Client: The target is a carbohydrate kinase PfkB domain-containing protein from Bacillota: MSHIVVVGSCSMDLVVTSDKRPNAGETVLGKSFKTVPGGKGANQAVASARLGADVYMVGRVGDDAYGQDILSNLETQGVRTSYMKPVTEMESGTAHIILAEGDNSIVVVKGANNEVTPDYVREAFSTIDNIGMVLIQQEIPEETVEAVCAICKKKKSLSF

The starting nanobody, numbered sequentially along its chain, is: DVQLVESGGGLVHPGGSLRLSCAASGRTSSKYDMGWFRQAPGKDREFVAAISKVDGYTYYADSVQGRFTISRDNDKNSVYLQMNSLKPEDTAVYYCAAGKYAFWLRRERNVQYWGRGTQVTVSS

Consultant: All the structures and outcomes we discuss are computed predictions, and none is an experimental measurement.

Client: The first trial swaps two residues in the binder's CDR3 loop, F103Y and N110K. The starting design has no reliable pose, so their original contacts are unknown. Would the pair likely compromise its hold on the target?

Consultant: Yes, the predicted hold weakens. Adding a hydroxyl and a positive charge leaves the pose unsettled, so no contacts explain the loss. The start remains the template, meaning the best design so far, on which each trial builds.

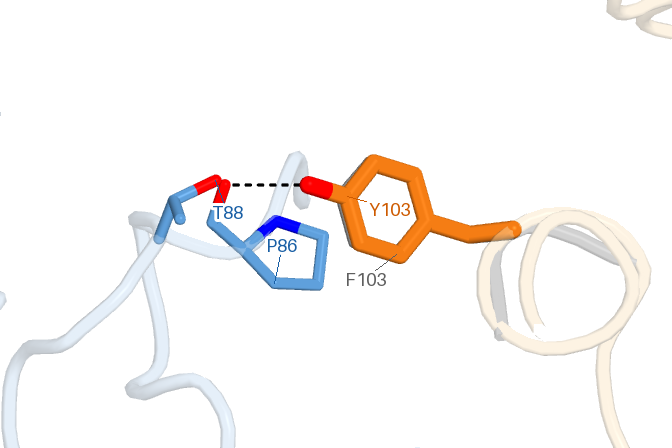
F103Y is shown near target P86 and T88, with the old binder laid onto the new pose, the old side chain gray, the new one orange and target residues blue. Each close-up shows one of several predicted models, with close polar atoms joined by dashes; some don't hold up in repeat predictions, and the text doesn't count them.

Client: What consequence do Y101M and R107Y, also at CDR3 positions with unknown partners, have for binding?

Consultant: Predicted binding becomes weaker. One swap removes an aromatic ring and the other replaces a positive charge with one, but the placement is too uncertain to say which matters.

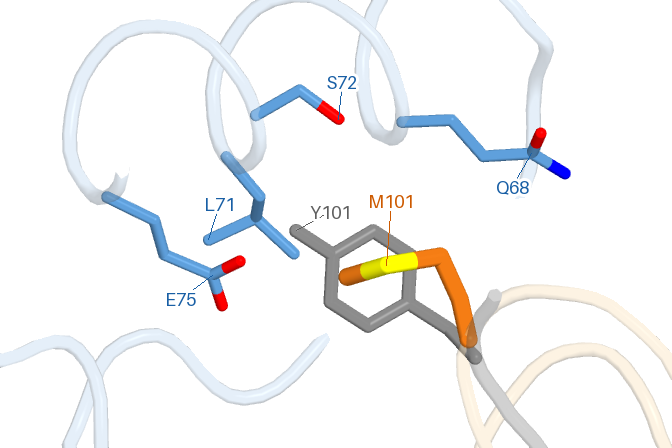
Y101M is shown with target Q68, L71, S72 and E75.

Client: Categorise F103K with R107H, both in CDR3: affinity-enhancing, affinity-reducing or affinity-neutral.

Consultant: Affinity-reducing, as modelled. Position 103 trades a hydrophobic ring for a charge, while 107 loses most of its charge. No dependable pose emerges to supply a reason.

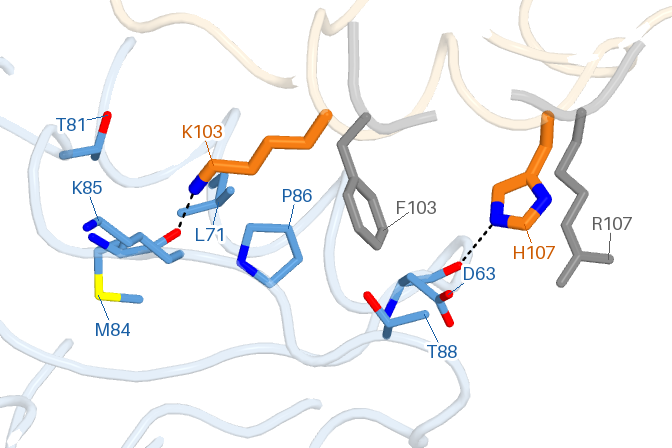
F103K and R107H are shown with target D63, L71, T81, M84, K85, P86 and T88.

Client: True or false: Y101N with N110K, in the same loop, makes the nanobody a weaker binder.

Consultant: True, it is predicted to be weaker, again without a clear pose. Both pairs containing N110K lose ground, though neither separates it from its companion swap.

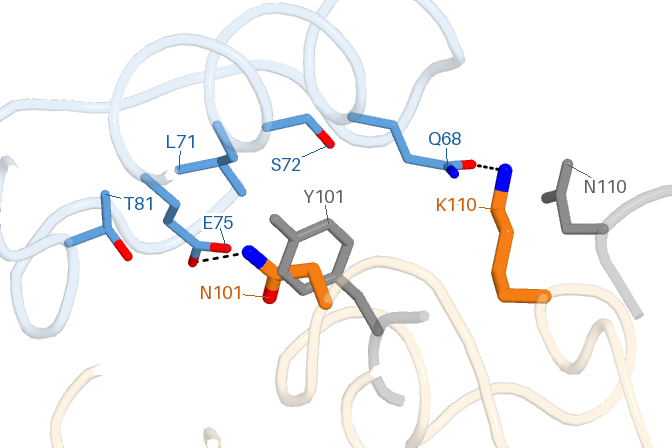
Y101N and N110K are shown with target Q68, L71, S72, E75 and T81.

Client: Would K100L with R107H, reducing the positive charge of CDR3, likely compromise the hold?

Consultant: Yes, a looser hold is expected. The lost charge could matter, but neither design is placed firmly enough to identify a partner for it.

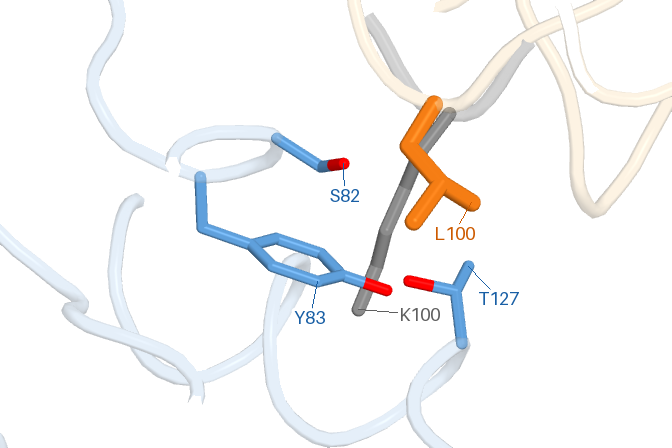
K100L is shown near target S82, Y83 and T127, with the old binder laid onto the new pose.

Client: K100V with N110R moves a positive charge along CDR3. What does that do to binding?

Consultant: Computed binding weakens, although the net charge is preserved. The geometry remains unresolved and offers no explanation, and the start is still the template.

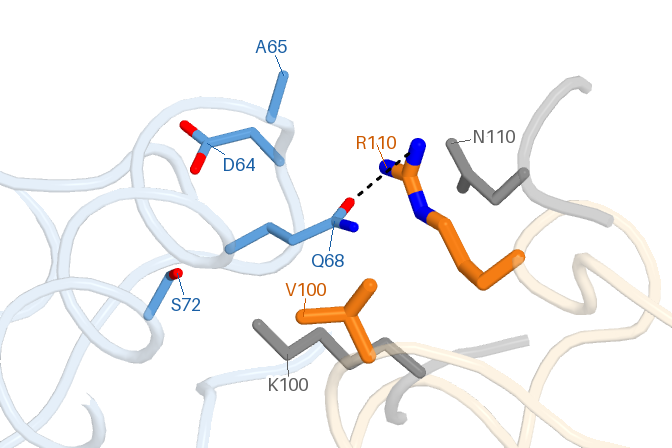
K100V and N110R are shown with target D64, A65, Q68 and S72.

Client: How would you categorise Y101T with F103H, which replaces two large CDR3 rings with smaller, polar side chains?

Consultant: Affinity-reducing in the prediction. There is less hydrophobic surface to bury, but without a trustworthy pose that reason is only a guess.

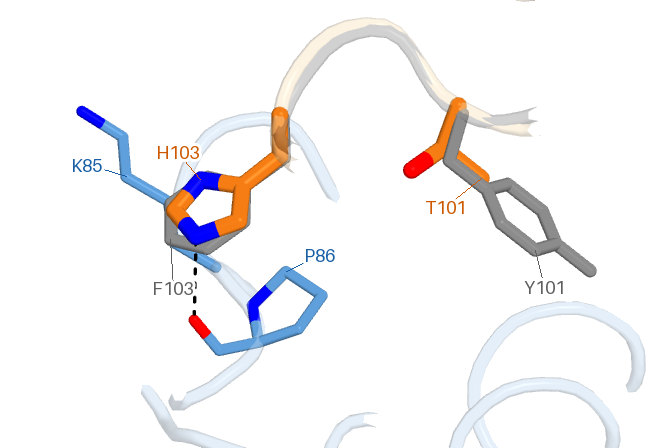
F103H and Y101T are shown near target K85 and P86, with the old binder laid onto the new pose.

Client: This trial pairs V54R in CDR2 with L105M in CDR3, and neither old residue has established contacts. True or false: it makes a weaker binder.

Consultant: False, it is predicted to bind far more strongly, and it becomes the template. A well-defined pose appears, in which binder R54 lies against target T81 and hydrogen-bonds to the backbone of T81 and M84. Arginine has the reach and hydrogen-bond donors that valine's side chain lacks. Binder M105 makes no lasting contact, so R54 is the likelier contributor, though the swaps are not tested separately.

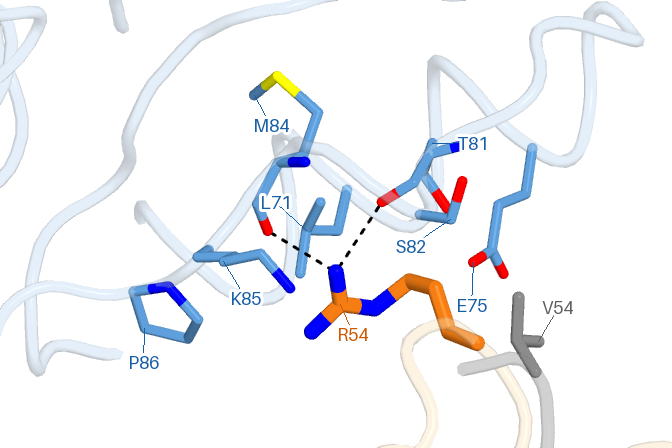
V54R is shown with target L71, E75, T81, S82, M84, K85 and P86, with the old binder laid onto the new pose.

Client: In this template, binder Y101 rests against the target's helical Q68, L71 and E75, and hydrogen-bonds to E75 and the S72 backbone. Binder R107 forms a salt bridge with target D63. Would Y101H with R107K likely compromise the hold?

Consultant: Yes, the predicted hold is far weaker, and the pose becomes uncertain. Histidine probably cannot reach as far as the tyrosine hydroxyl, while lysine keeps the charge but lacks arginine's broad hydrogen-bonding head. Either swap could be responsible.

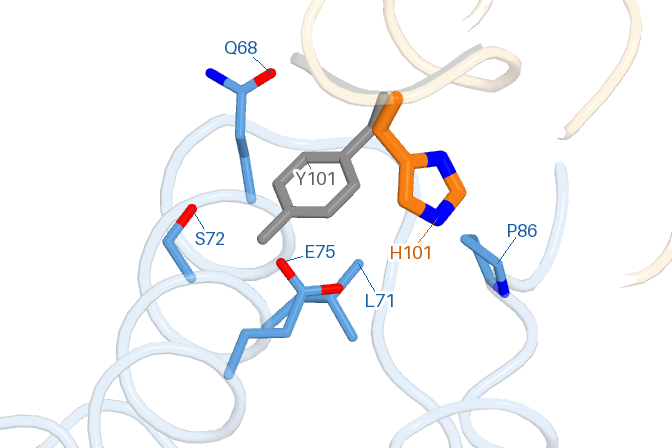
Y101H is shown with target Q68, L71, S72, E75 and P86.

Client: Binder Y57, in CDR2, has no stable target partner, while F103 nestles against target loop residues D63, P86 and T88. What consequence do Y57F and F103Y have?

Consultant: Modelled binding becomes much weaker, with no reliable placement left. An extra hydroxyl at 103 may crowd that patch or be buried without a partner, although losing the hydroxyl at 57 cannot be ruled out as a cause.

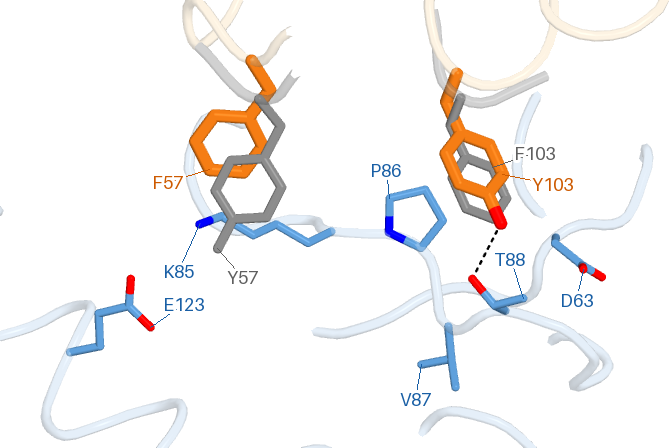
F103Y and Y57F are shown with target D63, K85, P86, V87, T88 and E123.

Client: Binder S29, in CDR1, makes no consistent contact. W104, in CDR3, touches target V61, D64, G67, Q68, L71 and P86, and hydrogen-bonds to the D64 backbone. Categorise S29A with W104Y.

Consultant: Affinity-enhancing, as computed, so both swaps enter the template. Binder Y104 hydrogen-bonds to the backbone of target G62 and sits against D63, G67, Q68 and P86. The smaller ring may fit better between loop and helix while still offering a donor. Binder A29 gains no regular partner, but an indirect contribution is possible.

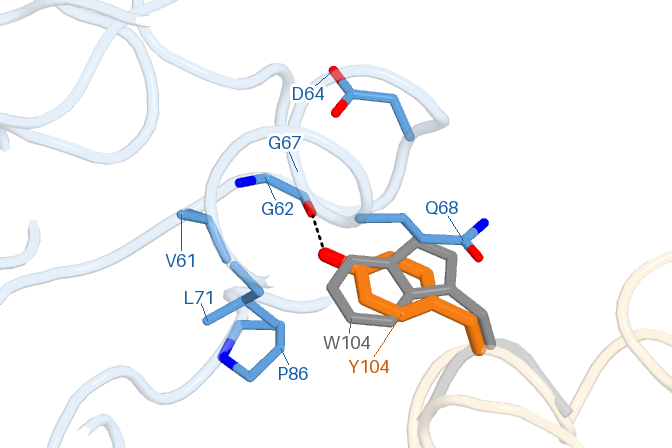
W104Y is shown with target V61, G62, D64, G67, Q68, L71 and P86.

Client: True or false: Y104L alone, replacing the tyrosine that bonds to target G62, makes a weaker binder.

Consultant: True, it is predicted to be far weaker, and it loses its defined pose. Leucine is hydrophobic but has neither a flat ring nor a side-chain donor. Tryptophan and tyrosine have both, which suggests that the site depends on at least one of those features.

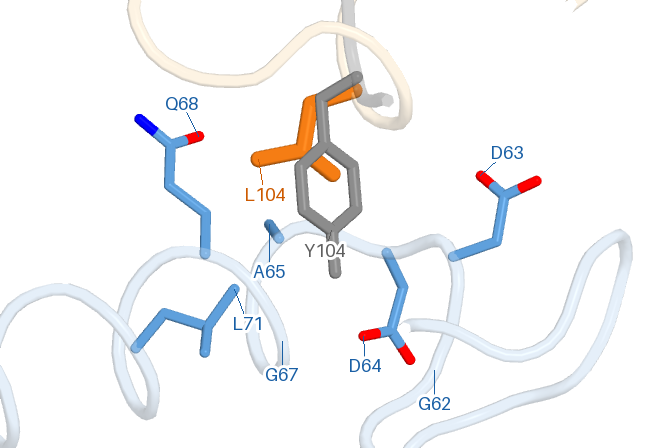
Y104L is shown with target G62, D63, D64, A65, G67, Q68 and L71.

Client: Binder R54 bonds to the backbone of target T81 and M84, and R106 in CDR3 forms a salt bridge with target D63. Would R54G with R106D likely loosen the hold?

Consultant: Yes, the expected hold weakens greatly, and the binder no longer settles into a clear position. Glycine has no side chain to reach that backbone, and aspartate would probably repel target D63. The trial cannot divide the loss between them.

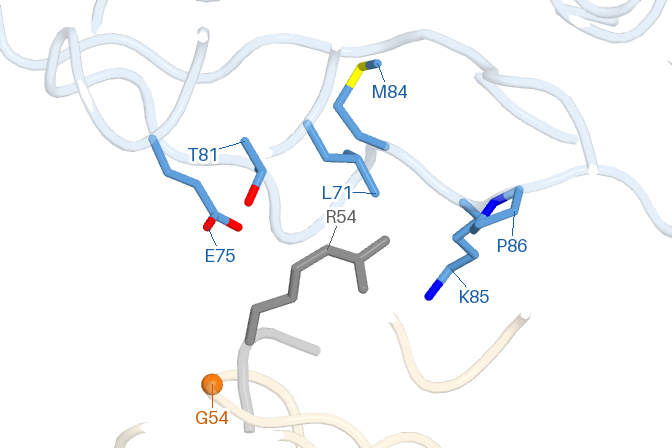
R54G is shown with target L71, E75, T81, M84, K85 and P86, with the variant laid onto the earlier design's pose.

Client: Binder Y101 lies along the target helix, and F103 against target D63, P86 and T88. What consequence does Y101M with F103T have?

Consultant: Predicted binding becomes far weaker, and no new contacts can be trusted. Methionine lacks the hydroxyl that tyrosine offers the helix, and threonine covers much less surface than phenylalanine. At least one of these rings probably anchors the interface.

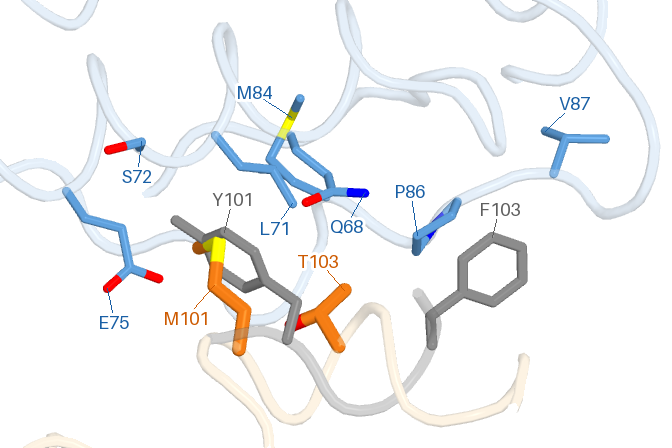
Y101M and F103T are shown with target Q68, L71, S72, E75, M84, P86 and V87.

Client: Categorise Y57D alone, at the CDR2 position where tyrosine has no persistent target contact.

Consultant: Affinity-enhancing, by a large predicted margin, and it becomes the template. Binder D57 forms a salt bridge with K85 on a target strand. The gain belongs to this single swap, probably because it puts a negative charge within reach of that lysine.

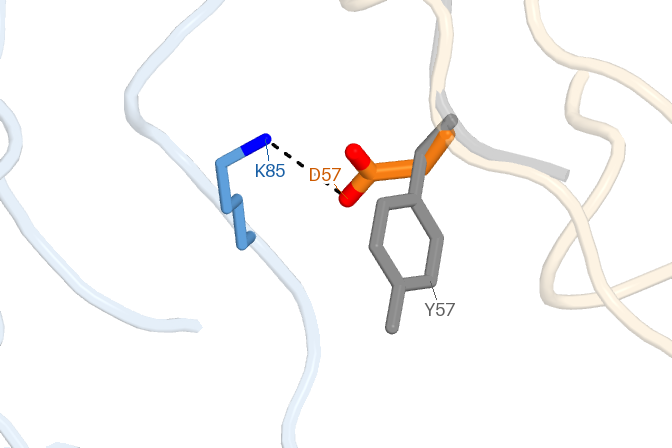
Y57D is shown with target K85.

Client: Which design is best overall?

Consultant: That latest template, which carries S29A, V54R, Y57D, W104Y and L105M. It has a confidently modelled interface and is predicted to bind far better than the start. Its sequence is: DVQLVESGGGLVHPGGSLRLSCAASGRTASKYDMGWFRQAPGKDREFVAAISKRDGDTYYADSVQGRFTISRDNDKNSVYLQMNSLKPEDTAVYYCAAGKYAFYMRRERNVQYWGRGTQVTVSS

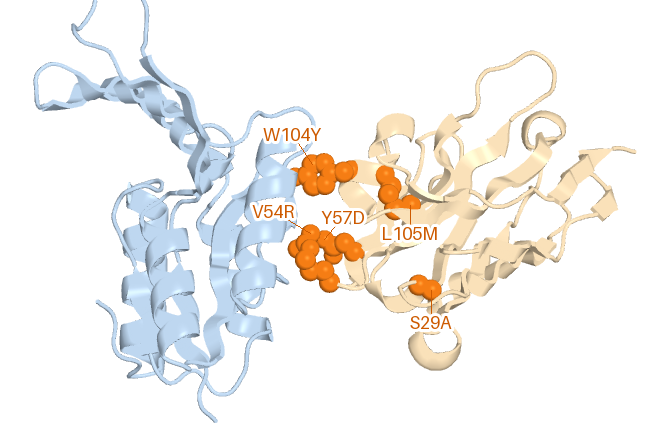
The whole final complex is shown with the target pale blue, the binder pale orange and the side chains that differ from the start as orange spheres.

Client: What does this target want from a binder?

Consultant: The predictions favor aromatic side chains flanked by matched charges. In CDR3, that means tyrosine at 101 to lie on the target helix and hydrogen-bond to it, phenylalanine at 103 against target D63, P86 and T88, and tyrosine at 104 to reach the target's G62 backbone. Binder R106 and R107 both pair with target D63, while binder K100 and N110 hydrogen-bond to target S72 and Q68, respectively.

In CDR2, they favor arginine at 54, which bonds to the target backbone at T81 and M84 and, in the final design, forms a salt bridge with target E75. Beside it, the binder's acidic D55 and D57 both engage target K85.

They argue against leucine at 104. With less certainty, because those swaps come in pairs, they also disfavor removing the arginine at 54, putting an acid at 106, or replacing Y101, F103 or R107, even with similar side chains.